# Charged and aromatic contacts on a bacterial DUF4160 protein

Arginines and glutamates lie among aromatic rings on the strands of this target, a bacterial DUF4160 domain-containing protein. The chemical problem is to cover such a mixed surface while replacing the water that its charged groups give up. The binder is an antibody Fv, numbered sequentially along each chain. Every structure and effect described here comes from a computed prediction of the interface, and none is measured.

Target sequence: MFRIKGYRFYFLSNEESRMHIHIECEDGEAKFWIEPIVSLATYCRLKSHKLNEIQRIVEWKKDEIVKEWKKYFGKR

Starting heavy and light chains: VH: EVQLLESGGGLVQPGGSLRLSCAASGFTLSSYWMAWVRQAPGKGLEWVSLLTRFSGETYYADSVKGRFTISRDNSKNTLFLQMNRLRVEDTAVYFCVRLVFRGGFYADLWGRGTLVTVSS VL: DIQMTQSPSTLSASVGDRVTMTCRASQTITDFLAWYQQKPGKAPKLLIYQASKLESGIPSRFSGSGSGTEFTLTISSLQPDDVATYYCQQEYKLFTFGLGTKVEIK

Predicted starting complex, target first:
């Protein structure tokens, strides 16, 4: 989907109906819920300062993420 | 030294099942995204399935979703592809693939492939 | 899904020629593109990642360029060892390969 500061933001599947985005970086991985508010779903090997940075990016890009989710998977 | 070795291919009738194995050596399989890519005889490459490194989340191409299952056994450093309800169009060489993260995902290591033939 | 269109399907050139082949995406993929080389009977080998970055161990005669929807792979001086099929692959929306460009020596 996009890359910012070494973070790769992507969609993997819509088997889970709740809108979410995946993040990969060199150190680890994270998954964030987009609705009802941006919140951490799961993570692996990431420290809190990286998780906080990722959350700020997801919040900043929220409208784009919602638009791309609907484009990728149709109406959620 | 660093290599992937597939096994388990063969001839199977439509509707049958096969389980492919991919033994990794020289690196820890769970530290990388792993995938299966197939190539029908004389055709191009097709991504089949994907397994993420740490959380083990999975992806399947629409053509195989519900029929194929990717998994790993970390104690054996081995990736698997369980293939059920096989169809003639599943006939291909199946490659085990390691993906490296470099701001994106790139297949830097491929096995030699194992042939699956689905035919009556 | 993102379709990847490669051209030409087959390319014949002489040893020493500059060879260029193209890959077009059906939507912008920014720089999420890789190039792979596959010789007959062998597994593919990664050549280029991130549209333009050369993989370790790949000869410097290979180069990639482009972003958005249009990408090129260039071999600055074709060698006999470069006879292969070349695939582009997008990783913007998971993964799609092009159909390949087969390179032959005249």

Each mutant is made from the best design so far and compared with it.

## The target's central strands and amino terminus

With heavy R53E, computed binding goes down sharply. Heavy Arg53, in CDR-H2, forms a salt bridge with target Glu24 and hydrogen bonds to the backbone of Cys25 and Glu26. Glutamate cannot donate those bonds and would bring like charges together, which probably explains why the mutant finds no reliable placement.

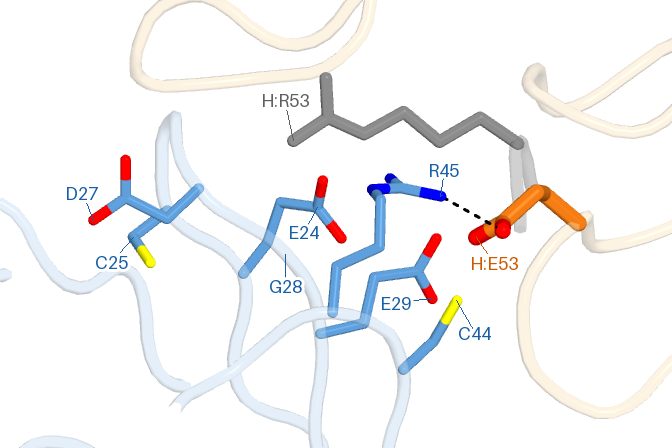
Heavy R53E near target Glu24, Cys25 and Glu29, with the old side chain gray, the new one orange and target residues blue. Throughout, dashed lines are the polar contacts of just the one model drawn; the text goes by what most predictions agree on, which may be fewer bonds.

Light F32I with light Y92S is predicted to bind far worse. Light Phe32, in CDR-L1, rests against target Phe2, Arg3 and Arg8. Light Tyr92, in CDR-L3, covers target Met1, and its backbone hydrogen bonds to Met1 and Arg8. Losing both rings may leave this patch poorly covered, but the mutant's pose is uncertain and neither edit can be singled out.

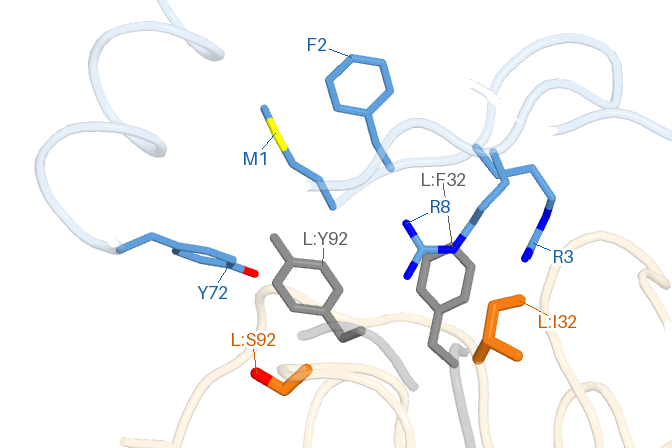
Light F32I and Y92S, laid onto the earlier design's pose, near target Met1, Phe2, Arg3 and Arg8.

The next mutant combines heavy F105L and light Y92L, and the modelled interface deteriorates severely. Heavy Phe105, in CDR-H3, lies against target Tyr10 and Glu24. Leucine is still hydrophobic but lacks a flat face, so shape may matter at either position. No dependable pose emerges to show which.

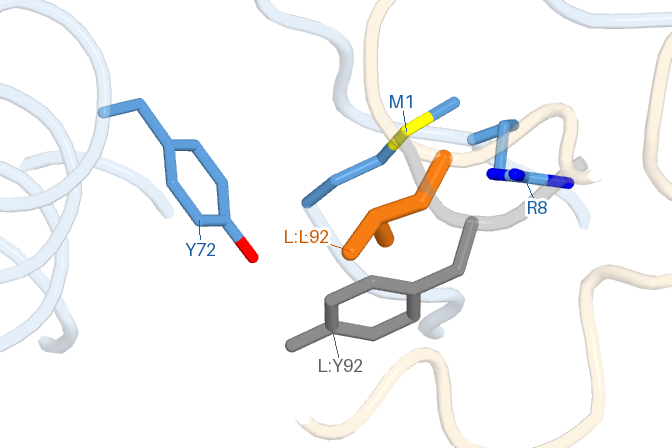
Light Y92L near target Met1, Arg8 and Tyr72.

Heavy G103K together with heavy F105K is expected to hurt greatly. Heavy Gly103 offers a backbone hydrogen bond to target Arg3. The lysines would add positive charge near target Arg3 and Arg8 while removing a ring, a plausible conflict, although the complex is too uncertain to confirm it.

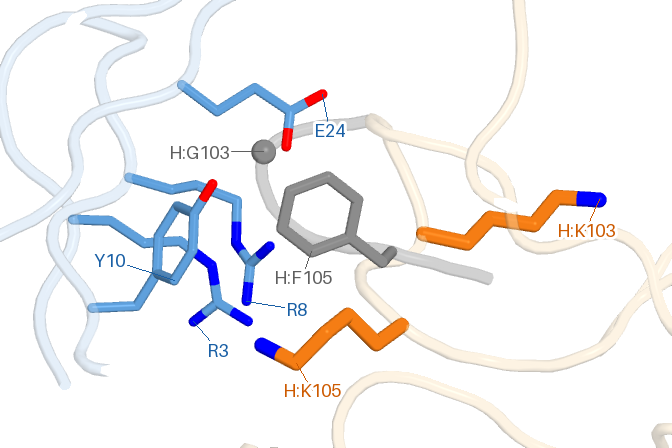
Heavy G103K and F105K near target Arg3, Arg8, Tyr10 and Glu24.

## Around target Arg3, Glu29 and Met1

Light D31E is predicted to weaken binding. Like the aspartate in CDR-L1, the glutamate forms a salt bridge with target Arg3, and light Gln50 gains a hydrogen bond to that arginine. However, Arg3 loses its contacts with heavy Gly103 and light Phe32. The extra methylene seems to hold it in a position less suited to its other partners.

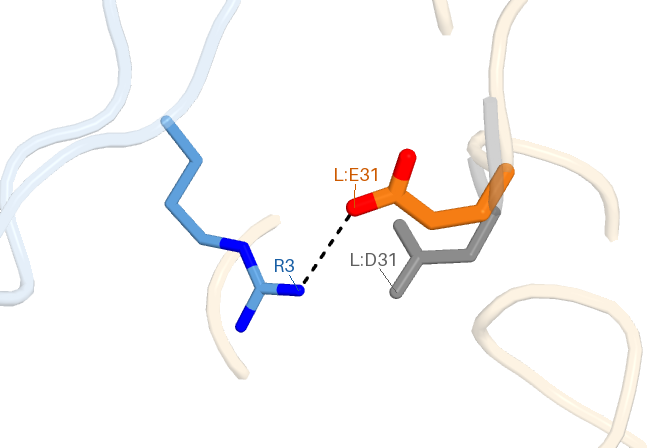
Light D31E beside target Arg3.

When heavy W33Y is paired with heavy F54T, computed binding goes down. In CDR-H1, tyrosine keeps the tryptophan's contact with target Tyr10 and Glu24 and hydrogen bonds to them and to Glu29. In CDR-H2, heavy Phe54 spreads over target Gly28, Glu29, Cys44 and Arg45, whereas threonine keeps only the Cys44 packing and the backbone bond to Glu29, adding a hydrogen bond to Arg45.

Heavy Arg53 also trades its bond to target Glu26 for a salt bridge with Glu29, close to the like charge of Arg45. The new polar contacts apparently fail to compensate, though the two edits cannot be separated.

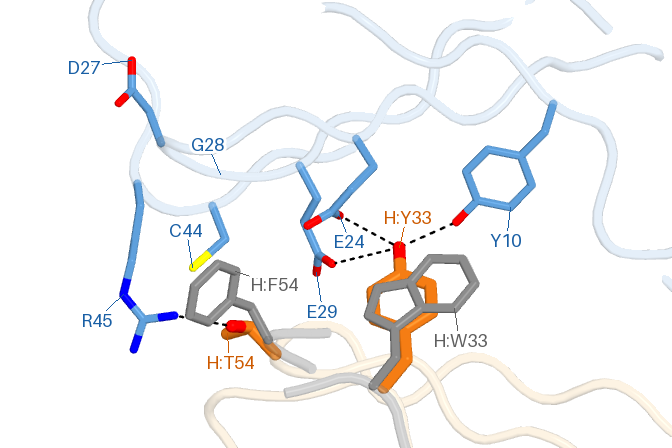
Heavy W33Y and F54T near target Tyr10, Glu24, Glu29, Cys44 and Arg45.

Light Y92R leaves predicted binding about the same and is not kept. Arginine preserves the backbone bonds to target Met1 and Arg8, lies along Met1 as tyrosine does, and adds a hydrogen bond to its backbone. A long side chain can apparently stand in for the ring here.

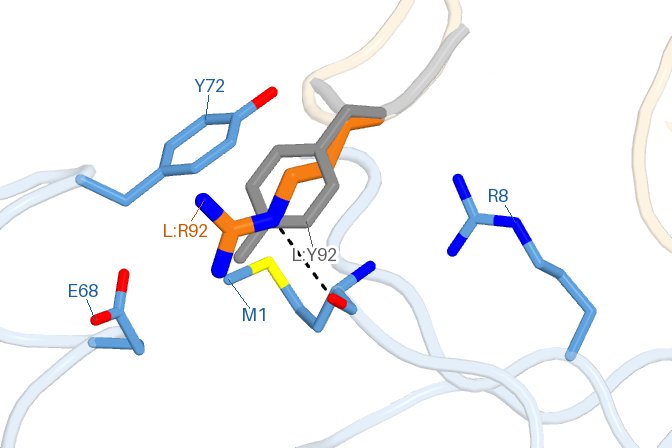
Light Y92R near target Met1 and Arg8.

## The strands carrying target Glu29 and Arg8

With heavy S55L, the modelled interface improves, and this mutant becomes the best design so far. Serine, in CDR-H2, hydrogen bonds to target Glu29 through both side chain and backbone. Leucine keeps the backbone bond and settles against Glu29, Thr42, Tyr43 and Cys44. Elsewhere, heavy Arg53 gains a backbone bond to target Glu29, heavy Glu57 pairs with target Lys31, and heavy Phe105 reaches target Arg8. Burying nonpolar surface is probably worth more here than a hydroxyl bond that water could equally supply.

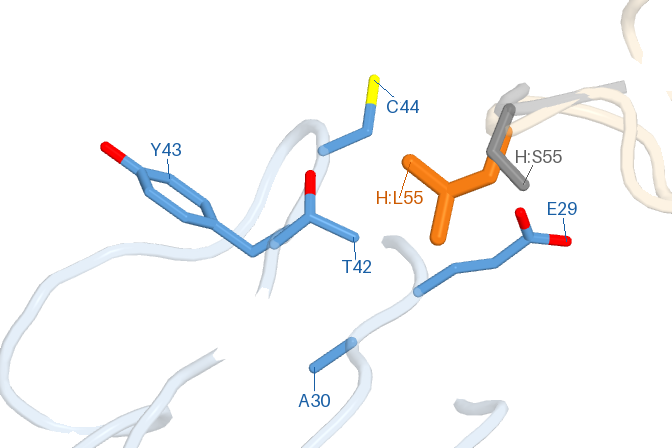
Heavy S55L near target Glu29, Thr42, Tyr43 and Cys44.

Light D31E, now alongside heavy Leu55, is predicted to bind much worse. The salt bridge with target Arg3 again survives, and the bond from heavy Gly103 again disappears. Heavy Phe105 also leaves target Arg8, and light Phe32 leaves target Phe2. The recurrence suggests that the acid's length matters even when its charge is conserved.

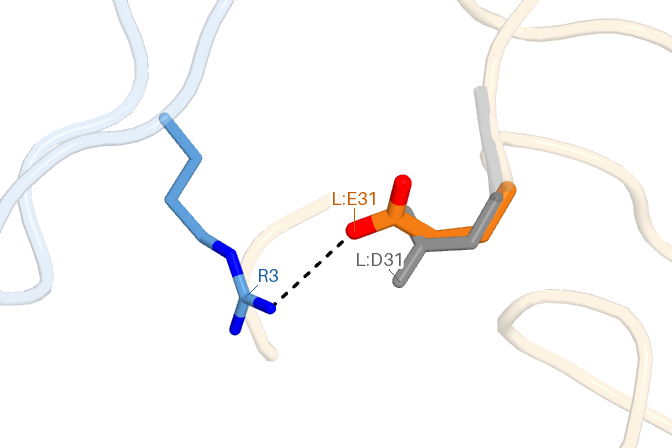
Light D31E and target Arg3.

Combining heavy E57S with heavy F101W is expected to hurt considerably. Serine gives up the glutamate's salt bridge with target Lys31 and only grazes His22 and Leu12. Tryptophan, in CDR-H3, meets the same target residues as phenylalanine: Arg8, Glu24, Cys25 and Glu26. Meanwhile heavy Phe105 loses target Arg8 and Tyr10, and light Tyr92 loses its backbone pairing with target Met1. The missing charge, crowding by the larger ring, or both could be responsible.

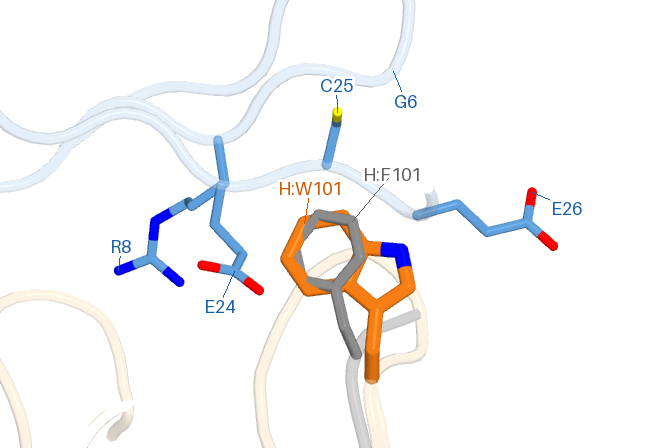
Heavy F101W near target Arg8, Glu24, Cys25 and Glu26.

## Target Tyr10, Cys44 and Leu12

For heavy F105L alone, computed binding drops steeply. Phenylalanine touches target Arg8, Tyr10 and Glu24, while leucine makes no lasting contact. The site seems to need the reach and flat face of a ring, and this edit could account for much of the earlier loss with light Y92L.

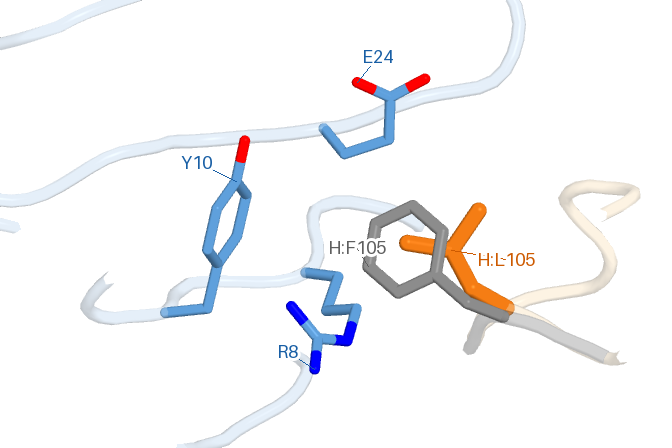
Heavy F105L near target Arg8, Tyr10 and Glu24.

Heavy F105L with light Y92E is predicted to weaken binding. Leucine again fails to engage. Glutamate stays against target Met1, hydrogen bonds to its backbone and keeps the bond to Arg8, but loses the backbone-to-backbone pairing with Met1. Heavy Trp33 now reaches target Leu12, and light Lys93 bonds to the backbone of target Tyr72. These gains may explain why the loss is milder than with F105L alone.

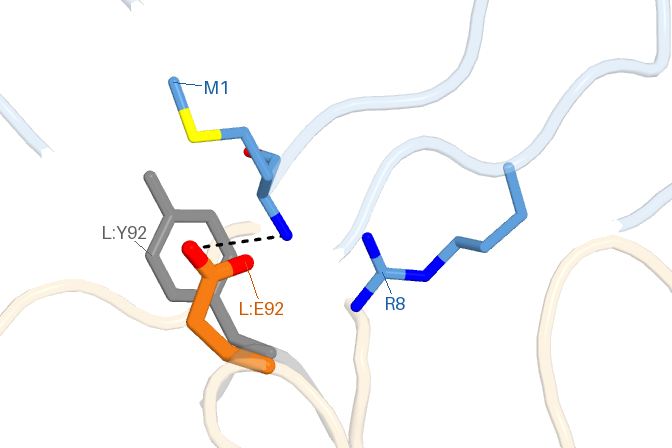
Light Y92E near target Met1 and Arg8.

The modelled interface deteriorates badly with heavy F54V. Valine touches only target Cys44 and loses the backbone bond to Glu29, while heavy Leu55 comes away from target Tyr43 and Cys44. As in the threonine mutant, heavy Arg53 abandons target Glu26 and pairs with Glu29, near Arg45. The ring therefore appears to support its neighbors in CDR-H2 as well as covering the target.

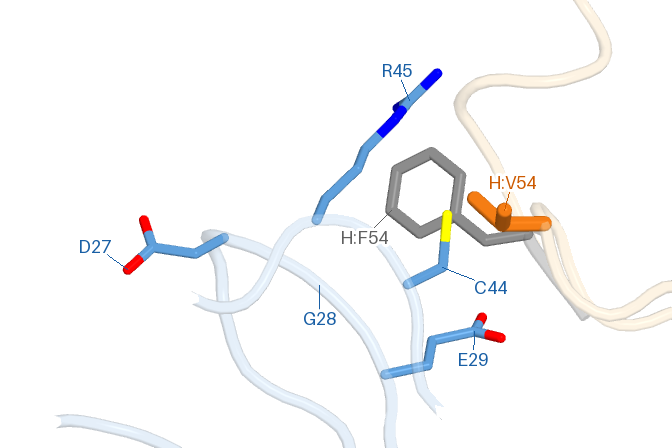
Heavy F54V near target Gly28, Glu29, Cys44 and Arg45.

Heavy Y59H with light Q27V makes little difference to computed binding, and neither edit is carried forward. Histidine rests on target Leu12 as tyrosine does, and valine gives up only the glutamine's faint contact with target Lys71. Heavy Phe105 loses target Arg8 and light Tyr92 loses a bond to target Met1, without evident cost.

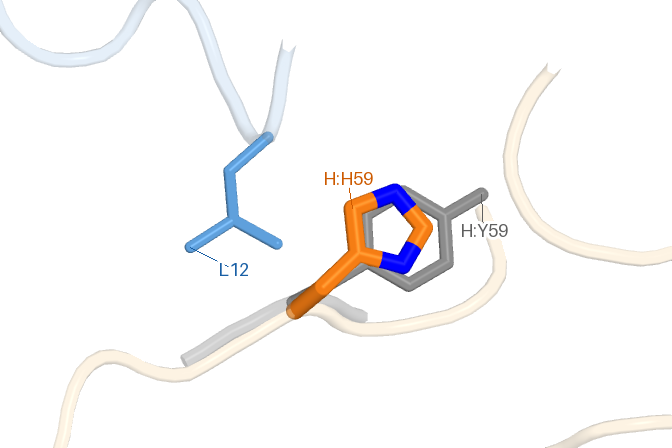
Heavy Y59H beside target Leu12.

## The target helix and the arginines

Light E91D with light K93Y is predicted to bind better, and the pair joins heavy Leu55 in the best design so far. Both edits lie in CDR-L3. Aspartate retains the glutamate's salt bridge and backbone bond to target Arg8. Where lysine touches only target Tyr72, tyrosine nestles among Phe11, Tyr72 and Phe73. Light Gln27 gains hydrogen bonds to target Lys71 and Tyr72, while heavy Phe101 loses target Glu26. The aromatic cluster is an attractive explanation, but the shorter acid may also contribute.

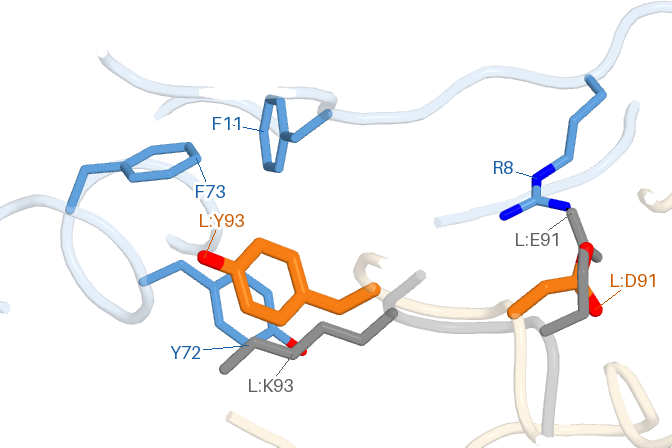
Light E91D and K93Y near target Arg8, Phe11, Tyr72 and Phe73.

Heavy R53K plus light D91G is predicted to weaken binding drastically, and no trustworthy pose remains. Lysine keeps the charge but lacks the broad guanidinium group that bonds to target Glu24 and the nearby backbone. Glycine removes the acid facing target Arg8. Either loss could be decisive.

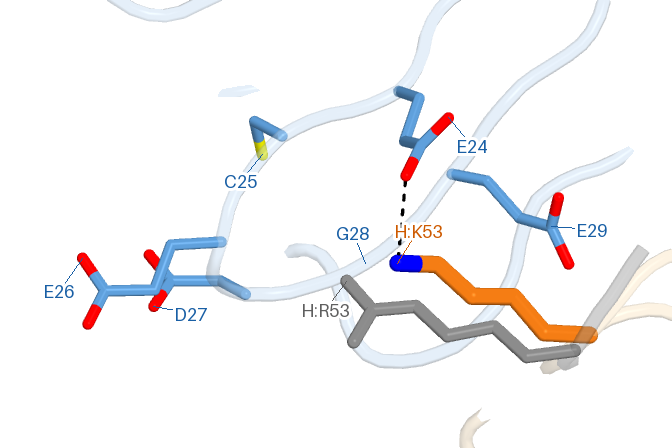
Heavy R53K near target Glu24, Cys25, Glu26 and Glu29.

After light Y92N, computed binding goes down. Asparagine keeps the backbone bonds and adds a hydrogen bond to target Met1, yet no longer covers that residue. Light Tyr93 gains a bond to target Glu68 but loses Phe73, light Gln27 loses target Tyr72, and heavy Phe105 loses target Arg8. Since arginine is tolerated here, asparagine may simply be too short.

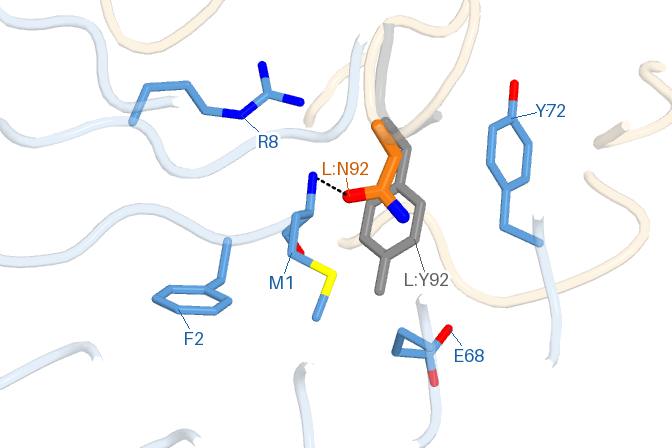
Light Y92N near target Met1, Arg8, Glu68 and Tyr72.

Light Q50E, in CDR-L2, leaves the modelled interface about as good as before and is not kept. Glutamine and glutamate both merely brush target Arg3, and no salt bridge forms to reward the added charge.

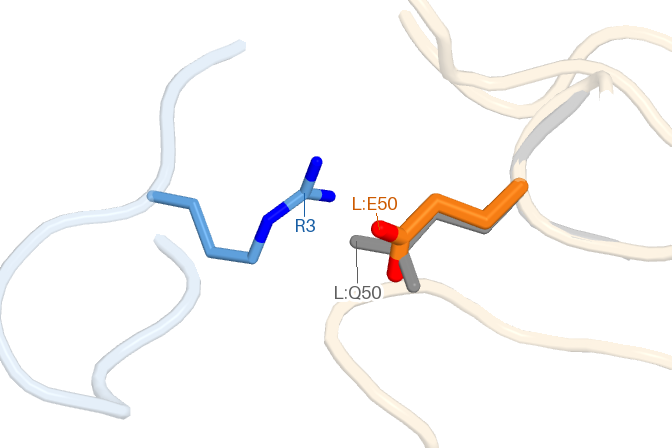
Light Q50E near target Arg3.

## What the site asks of a binder

The best design overall carries heavy S55L, light E91D and light K93Y. It is predicted to bind far better than the starting design, with a confidently modelled interface.

Final heavy and light chains: VH: EVQLLESGGGLVQPGGSLRLSCAASGFTLSSYWMAWVRQAPGKGLEWVSLLTRFLGETYYADSVKGRFTISRDNSKNTLFLQMNRLRVEDTAVYFCVRLVFRGGFYADLWGRGTLVTVSS VL: DIQMTQSPSTLSASVGDRVTMTCRASQTITDFLAWYQQKPGKAPKLLIYQASKLESGIPSRFSGSGSGTEFTLTISSLQPDDVATYYCQQDYYLFTFGLGTKVEIK

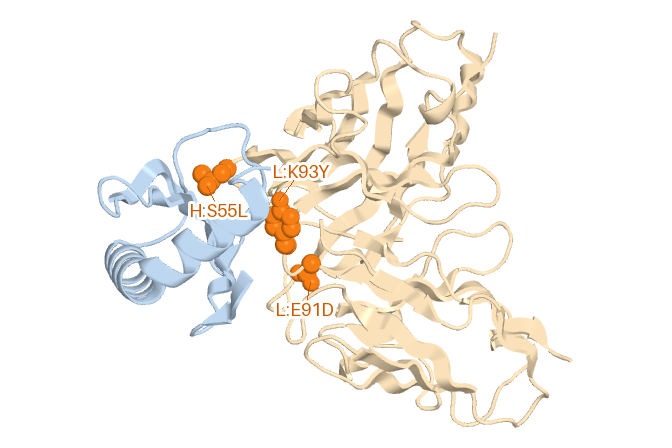
The whole final complex, with the target pale blue, the binder pale orange and side chains that differ from the start as orange spheres.

On the heavy chain, the predictions favor Arg53 facing target Glu24, the ring of Phe54 over target Cys44 and Arg45, hydrophobic Leu55 against target Thr42 to Cys44, and aromatic Phe105 by target Tyr10. Heavy Trp33, Glu57, Phe101 and Gly103 complete this surface, though edits to them are tested only in pairs.

On the light chain, they favor the short acid Asp31 at target Arg3, and Asp91 at target Arg8 together with Tyr93 among the target's aromatic rings. Light Phe32 covers both arginines, and light position 92 suits tyrosine or arginine, each long enough to lie along target Met1.

The predictions argue against reversing the charge at heavy position 53, replacing the rings at heavy 54 or 105 with smaller side chains, lengthening light Asp31, or shortening light Tyr92 to asparagine. At this site, an added hydrogen bond is not expected to make up for lost packing.